# Shaping an Antibody Against a Site-Specific Integrase

Our target is a site-specific integrase from Actinomycetes, and the sequence we have may be just one domain of it. The site is a mostly helical surface, where acidic side chains surround a patch of small and hydrophobic ones.

Here is the target: MHDKRDEAVQVLIEEFLTSRATRKPSPHTQAAYRRDLVAVAALAAELATPPLPLDALSIEALSPRLMRAAFARFAADRAAASVGRAWSTWNGFFSFLVAEQVVAGNPMPAVGRPRAPLPVPKPLRGEDTPERL

And here is our starting binder, an antibody Fv: VH: DVQLQESGPSLVKPSQTLSLTCSVTGDTRRVRLLSWIRKFPGNRLEYMGFVFYSGSTFYNPSLKSRISITRDTSKNQYYLDLNSVTTEDTATYYCANRLLEYWGQGTLVTVSA VL: DIVLTQSPATLSVTPGNSVSLSCRASQSVDTVLHWYQQKSHESPRLLIKYATYRVSGIPSRFSGSGSGTDFTLSINSVETEDFGMYFCQQSYDLPFTFGGGTKLEIK

A model of the two together, with the target as the first chain:
């Protein structure tokens, strides 16, 4: 099949959400999926070369490089748990697209799941810190 | 550039199974989710259900498990079966893509003794 | 099921005048609401997707607005070819549903 100019990311997001709706998730859960998909897609559209309005962003534009950039920006002011949920939602979205033969592969493993900074154990501090501490 | 066309009988007797085919031509990859919709006398539209390319389906609960939607990927054909029909199933039946942007011409099915 | 209520049921208008058609949802559908035209003996034709986006090839006299529960289709300077039925449809939640329609007829 030739170039599919109508393969807009927004349309594919709604197809994915339709697929998830058959599992009868709560309206809150579906709204959260939509919010995470749209938020990262909007950042990808802003970071595309040239920048695009979201409704013009095609699925072919979502390379691993662009997805890494979009997730890095999405993560800049959000908690790690929120970024992890968005990553899982996007991974599910691309898995759906692979299963429906829209794309050949899922780029999300190349993006990498964001990790919370490891807590640094605070030693007992100061000049009084025991040698063993 | 996608075309959809419904085919099947125009008259079905009560208690029989209504069986329709939707044939898709042109850019068939644009039909990843195929929907069936019907329009009753009096202009009421009802979304009946869909099938994804993968074979996953949704059926409107209003049809109470009487409905089956299937596909044959080698023929680019989609099928609607509606079991145990009554005169209240008399309607024009359409197939359409997911966003309902591309519609078939519609086929009137009358359920009558 | 999300109920879509369209009003008025019938709208009589002289060509050249402008009209607004209303669609109200029983619960929020965000912007996932679409508008169709259906003329006699034709299949439905998509006019507006996602509340406000006019489909390619649809005349600019058609426009949509709204979000949440209240939506409007506006037709500026109605032409004789515009007469027919208009339906709203939501694809926010399953089952997808249609409004009861507004008949636009010549005054």
């Amino acid at each position: 099949m030739h170039d599919k100019r109508d393969e807009a990311v927004q349309v594919l997001i709604e197809e994915f959400l339709t697929s998830r709706a058959t599992r009868k998730p709560s309206p809150h859960t579906q709204a959260a999926y939509r919010r995470d998909l749209v938020a990262v897609a909007a950042l990808a559209a802003e970071l595309a070369t040239p920048p695009l309005p979201l409704d013009a962003l095609s699925i072919e534009a979502l390379s691993p490089r662009l997805m890494r950039a979009a997730f890095a920006r999405f993560a800049a002011d959000r908690a790690a748990a929120s970024v992890g949920r968005a990553w899982s939602t996007w991974n599910g979205f691309f898995s759906f697209l692979v299963a429906e033969q829209v794309v050949a592969g899922n780029p999300m493993p190349a993006v990498g799941r964001p990790r919370a900074p490891l807590p640094v154990p605070k030693p007992l501090r100061g000049e009084d810190t025991p040698e063993r501490l | 550039d996608v075309q959809l066309q419904e085919s099947g009988p125009s008259l079905v007797k009560p208690s029989q199974t209504l069986s329709l085919t939707c044939s898709v031509t042109g850019d068939t990859r644009r039909v990843r989710l195929l929907s069936w919709i019907r329009k009753f006398p009096g202009n009421r539209l009802e979304y009946m259900g869909f099938v994804f390319y993968s074979g996953s389906t949704f059926y409107n609960p209003s049809l109470k498990s009487r409905i089956s939607i299937t596909r044959d990927t080698s023929k680019n054909q989609y099928y609607l079966d509606l079991n145990s029909v009554t005169t209240e199933d008399t309607a024009t039946y359409y197939c359409a893509n997911r966003l309902l942007e591309y519609w078939g011409q519609g086929t009137l099915v009358t359920v009558s003794a | 099921d999300i109920v879509l209520t369209q009003s008025p049921a019938t709208l009589s208008v002289t060509p050249g005048n402008s009209v607004s058609l209303s669609c109200r949802a029983s619960q929020s559908v965000d912007t996932v609401l679409h508008w169709y035209q259906q003329k006699s003996h034709e299949s439905p034709r998509l006019l507006i997707k996602y509340a406000t986006y006019r489909v390619s090839g649809i005349p600019s006299r058609f426009s949509g607005s709204g979000s949440g529960t209240d939506f409007t289709l506006s037709i500026n300077s109605v032409e004789t070819e515009d007469f027919g039925m208009y339906f709203c449809q939501q694809s926010y939640d399953l089952p997808f549903t249609f409004g009861g329609g507004t008949k636009l007829e010549i005054k």

Every structure and outcome here is computed, with no experiment behind it. Numbering runs sequentially along each chain, not by an antibody scheme.

Let's get our bearings. In CDR-H1, heavy-chain R30 and R32 form salt bridges with the target's D6, E7 and E15. CDR-H2 stretches from the target's T18 and T22 across to its F96, E100 and Q101, while CDR-H3 meets target E15. The light chain reaches the target's E14, R34 and D55, and shares the surface from T18 to T22. Each trial makes its swaps on the running best, and we keep them only if the prediction improves.

## The heavy-chain CDR-H1 and CDR-H2 loops

With heavy-chain T28L+F50H, our first trial, the binder is predicted to grip the target about the same. Position 28 makes no lasting contact either way. Heavy-chain F50 rests on the target's T18 and T22, whereas histidine only grazes T18, and light-chain L94 shifts from target T22 to T18. That shift may make up for some of the lost packing. We keep the starting design.

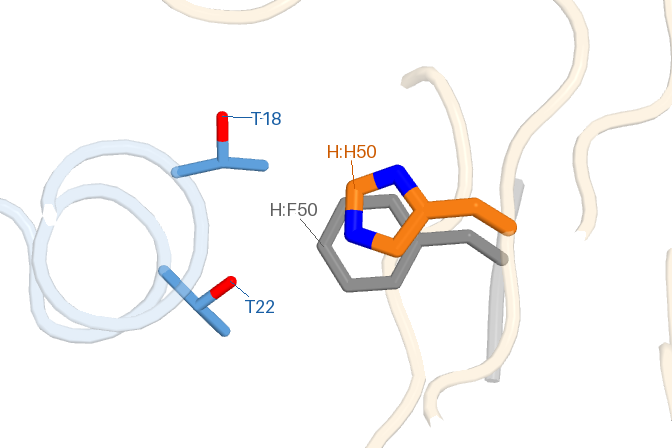
Heavy-chain F50H beside target T18 and T22, with the old side chain in gray, the new in orange and the target's residues in blue. Throughout, dashed lines are the polar contacts of just the one model drawn; some don't hold up in repeat predictions, and the text doesn't count them.

Next comes heavy-chain D27L+F52Y, which is predicted to underperform the running best. Heavy-chain D27 has no stable partner, while F52 nestles against the target's S19, F96 and E100. After the swaps, the binder can't be placed reliably. Tyrosine's extra hydroxyl may fit that spot poorly, but with two swaps at once we can't assign the blame.

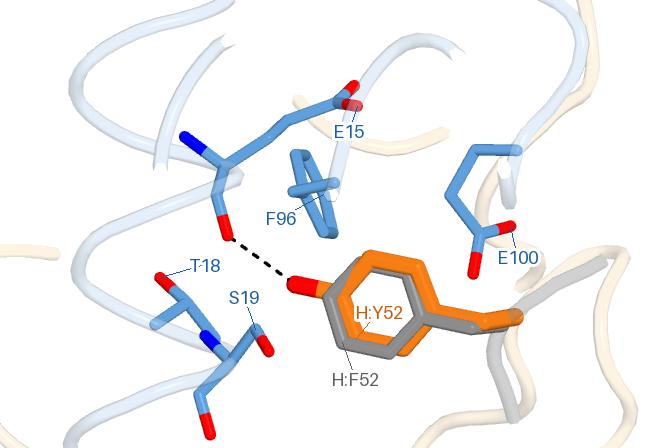
Heavy-chain F52Y among target E15, T18, S19, F96 and E100.

We evaluate heavy-chain Y53F, and it neither helps nor hurts predicted binding. Removing the hydroxyl costs a hydrogen bond to target Q101. Packing on target E100 goes too, as does the salt bridge from heavy-chain R30 to target D6. But the ring still lies against Q101 and the backbone still bonds to E100, which may be enough.

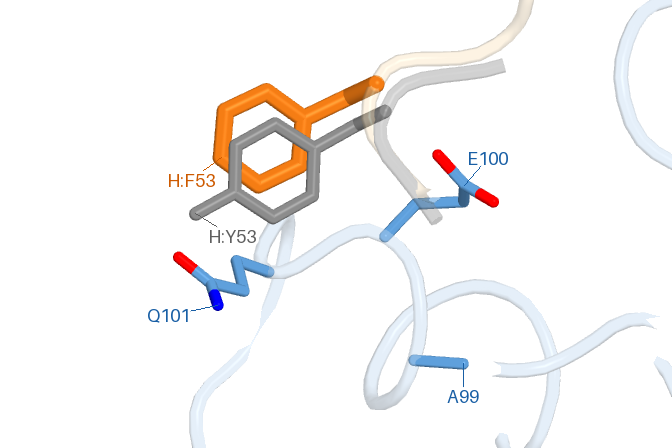
Heavy-chain Y53F near target A99, E100 and Q101.

The heavy-chain L33Y variant is judged equivalent to the running best in modelled binding. Leucine only brushes target T18, and the larger tyrosine settles against target E15. Meanwhile, heavy-chain E101 comes close to target D6, and those two negative charges may offset the added packing.

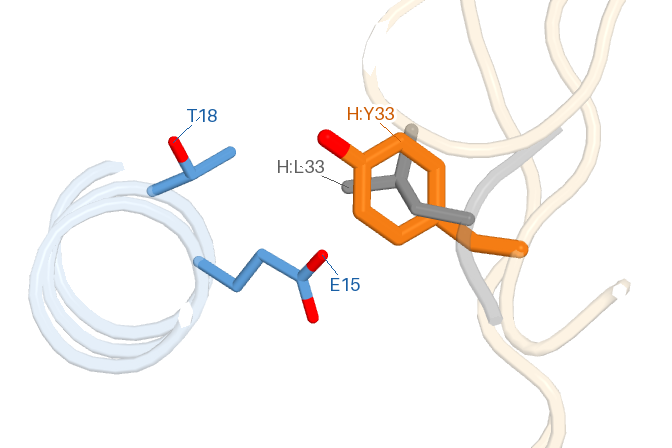
Heavy-chain L33Y with target E15 and T18.

With heavy-chain F52V, the binder is expected to grip the target far worse, and this time the swap stands alone. Phenylalanine spans the target's S19, F96 and E100; with valine, no trustworthy arrangement of the complex emerges. A short, branched side chain probably can't fill the space that a broad, flat ring does, even though both are hydrophobic.

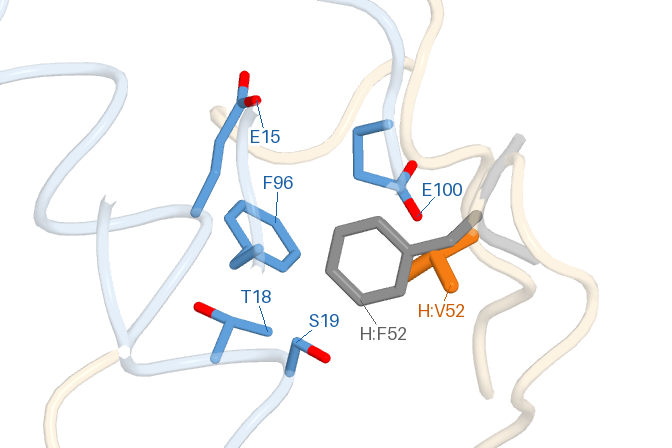
Heavy-chain F52V among target E15, T18, S19, F96 and E100.

## Along the target's N-terminal helix

Now take light-chain V32I+K49Y, a pair predicted to outperform the running best. Valine only skims the target's E14 and R34, while isoleucine, one carbon larger, sits against E14. At framework position 49, a lysine with no regular partner becomes a tyrosine lying against target R5, and aromatic rings generally pair well with arginine's flat, charged end.

The heavy chain adjusts too. Its E101 gains a salt bridge with target R5, though it also nears the like-charged target D3. Its R32 trades a salt bridge with target E7 for a hydrogen bond to the backbone of target D6. We can't split the credit between the swaps, and both are carried forward.

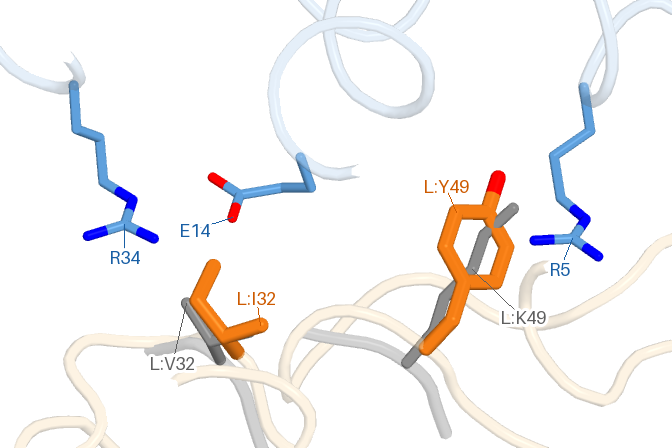
Light-chain V32I+K49Y with target R5, E14 and R34.

On that new running best we evaluate heavy-chain R98N, and it helps predicted binding. Arginine at this point touches the target's D6 and forms a salt bridge with its E15. Asparagine hardly reaches E15, so its own contacts don't explain the gain. The benefit may be indirect: heavy-chain R32 now meets target L12, and heavy-chain E101 is no longer close to target D3. We keep this swap.

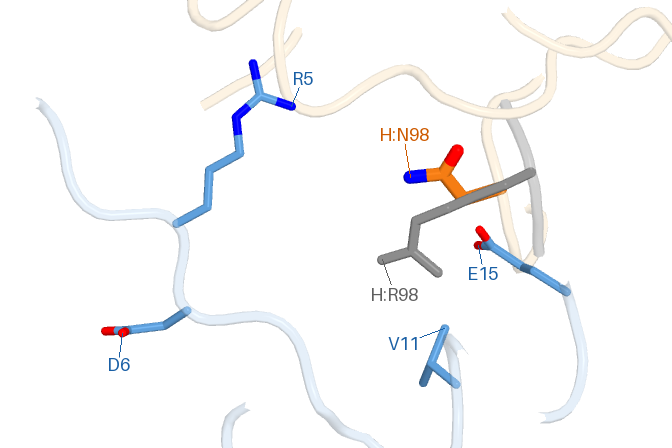
Heavy-chain R98N near target R5, D6, V11 and E15.

The heavy-chain R32S+Y53R variant comes out equivalent in computed binding. At position 32, we give up a salt bridge with target E15 and packing on target L12 and V102. Serine hydrogen-bonds to E15 instead, and so does heavy-chain N98. At position 53, arginine loses the hydrogen bond to target Q101 but still lies against it, keeps the backbone bond to target E100, and adds a bond to that residue's backbone. It looks like an even trade, and we leave both swaps behind.

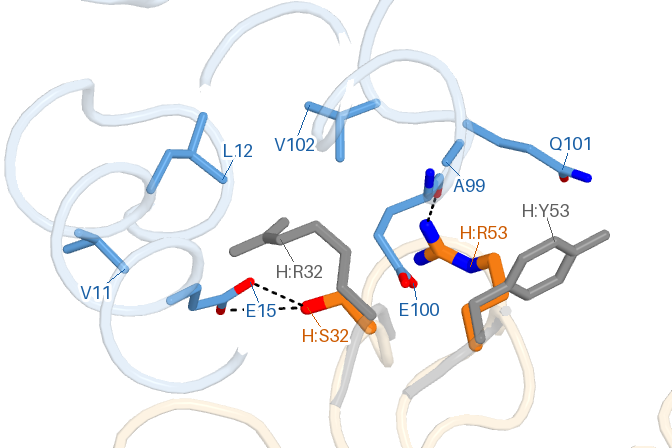
Heavy-chain R32S+Y53R with target residues including L12, E15, E100, Q101 and V102.

With heavy-chain S56I, the binder is predicted to grip the target better. Serine makes no consistent contact, but isoleucine reaches target T22, and heavy-chain F52 picks up target T18 as well. Threonine carries a methyl group, so the likely explanation is that isoleucine extends the nonpolar packing along this helix. The swap joins the running best.

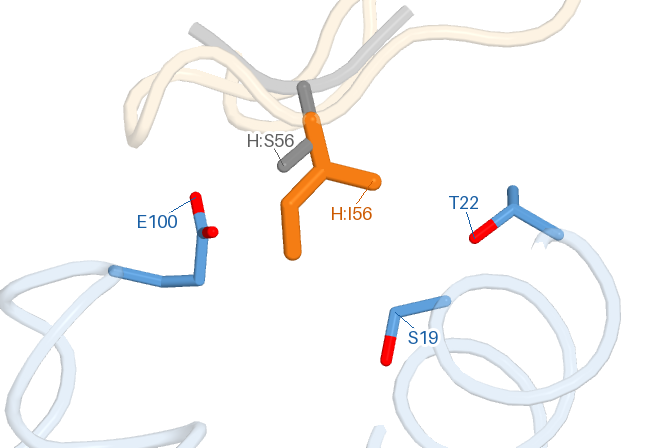
Heavy-chain S56I near target S19, T22 and E100.

## Around CDR-L2 and CDR-H2

Our next trial, light-chain Y50S, matches the running best in the prediction. Tyrosine covers the target's Q10, V11 and E14, and serine holds on to none of them. However, heavy-chain L99 now leans on target E14 and E15, perhaps making up the difference. Tyrosine stays.

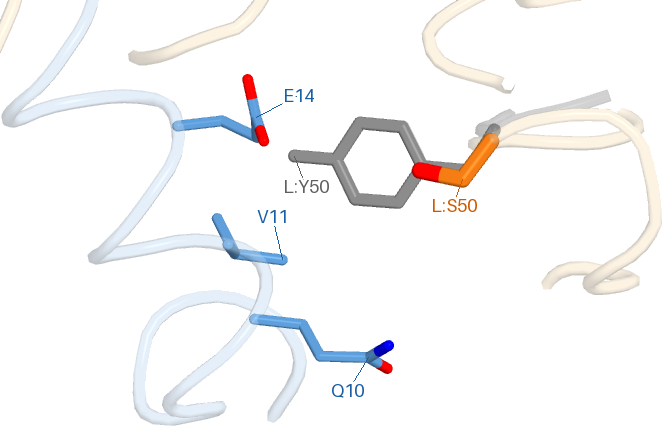
Light-chain Y50S beside target Q10, V11 and E14.

We evaluate heavy-chain S54D + light-chain F96I, and the pair hurts predicted binding. Serine touches target A99 and hydrogen-bonds to target E100 through both backbone and side chain. Aspartate keeps the backbone bond, but puts a negative charge beside that glutamate. On the light chain, isoleucine loses the ring's contact with target T18, and heavy-chain F52 also slips off target E15. Repulsion and lost packing are both plausible causes, and this trial doesn't separate them.

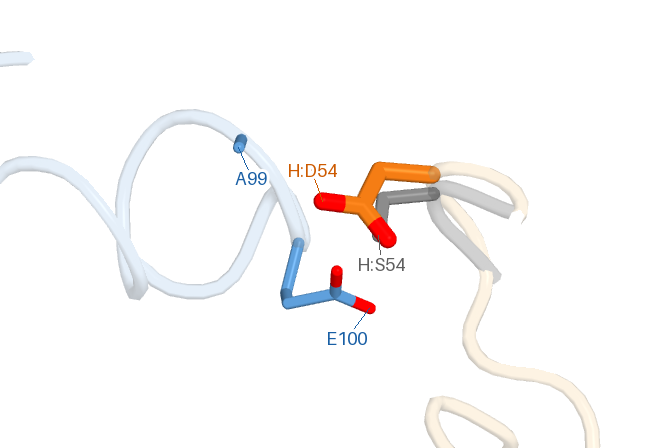
Heavy-chain S54D with target A99 and E100.

The light-chain V55A variant is judged level with the running best in modelled binding. Valine rests against target R5, which alanine only just reaches. That contact seems to matter little, possibly because light-chain Y49 and heavy-chain E101 already engage the same arginine.

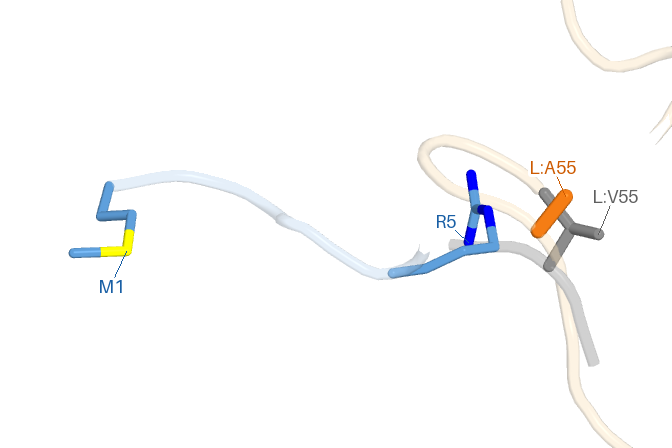
Light-chain V55A near target M1 and R5.

With heavy-chain N98K + light-chain V55I, the expected grip is about the same. Asparagine, which by now sits against target E15, gives way to a lysine against target D6, and isoleucine keeps valine's contact with target R5. Notice that positive charge returns to position 98 without an evident penalty. So charge alone probably doesn't explain why asparagine does better than arginine. Neither swap is kept.

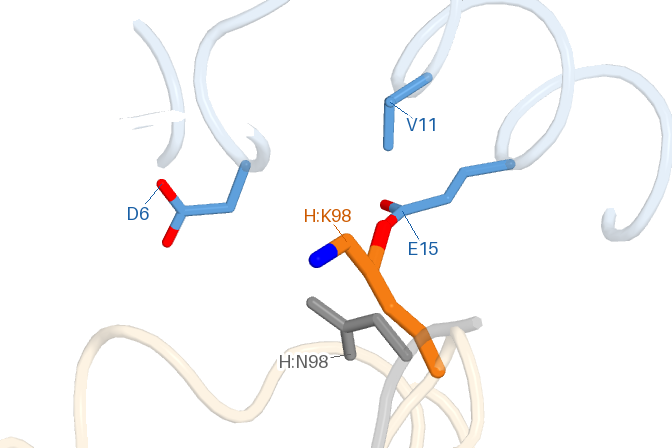
Heavy-chain N98K with target D6, V11 and E15.

Then comes heavy-chain F52D, predicted to underperform the running best by a wide margin. The ring now contacts the target's E15, T18, S19, F96 and E100, whereas aspartate merely grazes S19, and the whole binder shifts. Heavy-chain R30 and R32 lose their hydrogen bonds to the target's backbone. New contacts with target T18, T22 and A31 don't make up for it. We have probably both emptied a hydrophobic space and put an acid between two glutamates.

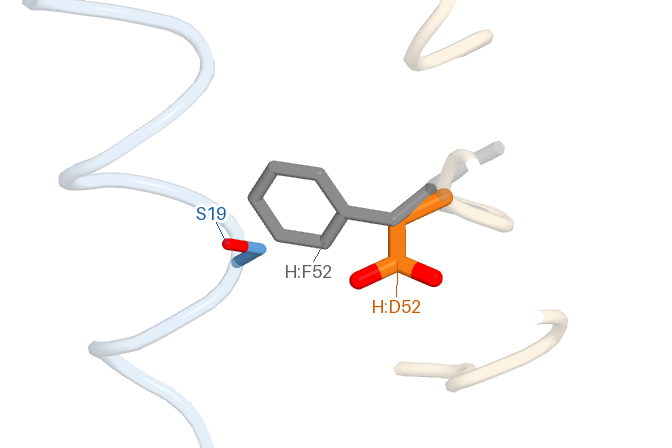
Heavy-chain F52D near target S19, with the old binder laid onto the new pose.

We evaluate light-chain Y50I, which neither helps nor hurts computed binding. Of the target's Q10, V11 and E14, isoleucine retains only Q10. Its neighbours seem to compensate: light-chain Y49 reaches target V11, and light-chain Y53 hydrogen-bonds to Q10. Meanwhile, heavy-chain R30 loses its bond to the backbone of target D3, and heavy-chain F52 loses touch with target E15. The running best is unchanged.

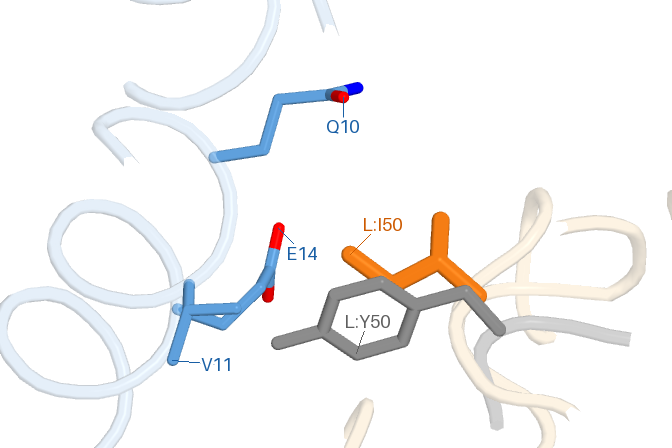
Light-chain Y50I beside target Q10, V11 and E14.

The heavy-chain F52W variant is judged worse than the running best in predicted binding. Tryptophan still meets the target's E15, S19, F96 and E100, losing only T18. It does less harm than valine or aspartate, which suggests that an aromatic ring suits this spot, but that its size and shape matter too.

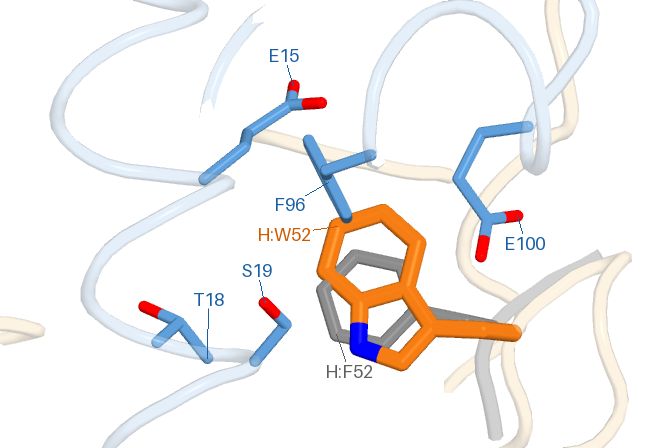
Heavy-chain F52W among target E15, T18, S19, F96 and E100.

With heavy-chain T57N, the modelled grip is about the same. Both side chains make only glancing contact with target T22, so there is apparently little to gain or lose. We keep threonine.

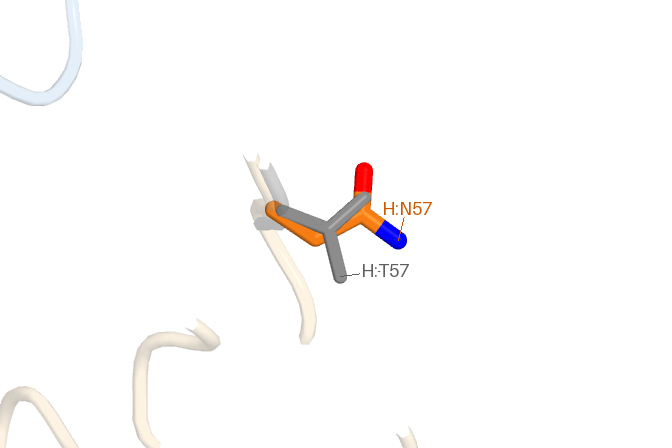
Heavy-chain T57N, with no target residue close enough to be drawn.

## The whole interface

Our overall best carries light-chain V32I+K49Y and heavy-chain S56I+R98N. It is predicted to bind far better than the starting design, and its interface is modelled with confidence.

Here is its sequence: VH: DVQLQESGPSLVKPSQTLSLTCSVTGDTRRVRLLSWIRKFPGNRLEYMGFVFYSGITFYNPSLKSRISITRDTSKNQYYLDLNSVTTEDTATYYCANNLLEYWGQGTLVTVSA VL: DIVLTQSPATLSVTPGNSVSLSCRASQSVDTILHWYQQKSHESPRLLIYYATYRVSGIPSRFSGSGSGTDFTLSINSVETEDFGMYFCQQSYDLPFTFGGGTKLEIK

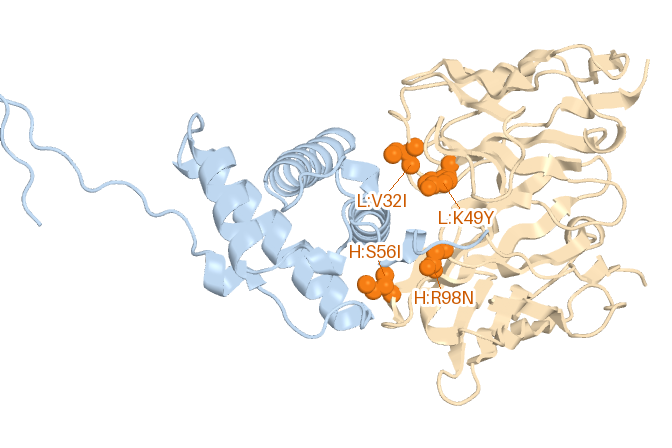
The final complex, with the target in pale blue, the binder in pale orange and the side chains that differ from the start as orange spheres.

So what does this target want from a binder? Above all, the predictions favor phenylalanine at heavy-chain 52, set among the target's E15, T18, S19, F96 and E100. Beside it, they favor a hydrophobic side chain, isoleucine, at heavy-chain 56 against target T22. The backbone at heavy-chain 53 and 54 bonds to target E100 in every variant tried at those positions, and serine at 54 adds a neutral hydrogen-bond donor.

Toward the target's N-terminus, the predictions favor light-chain I32 and Y49, tested only together, against target E14 and R5, with heavy-chain E101 supplying an acid for R5. Heavy-chain R30 and R32 complement the acidic D6 and E15 of the target, though neither salt bridge appears indispensable, and asparagine is preferred to arginine at heavy-chain 98. Light-chain 50 and 55 and heavy-chain 33, 53 and 57 tolerate the swaps we have seen.

The predictions argue most strongly against a small or acidic side chain at heavy-chain 52, and also against tryptophan there. Tyrosine at that position, an acid at heavy-chain 54 and loss of the ring at light-chain 96 deserve caution too, though each appears only in a paired swap. The favored approach is to preserve the central phenylalanine and add packing along the helix it rests on.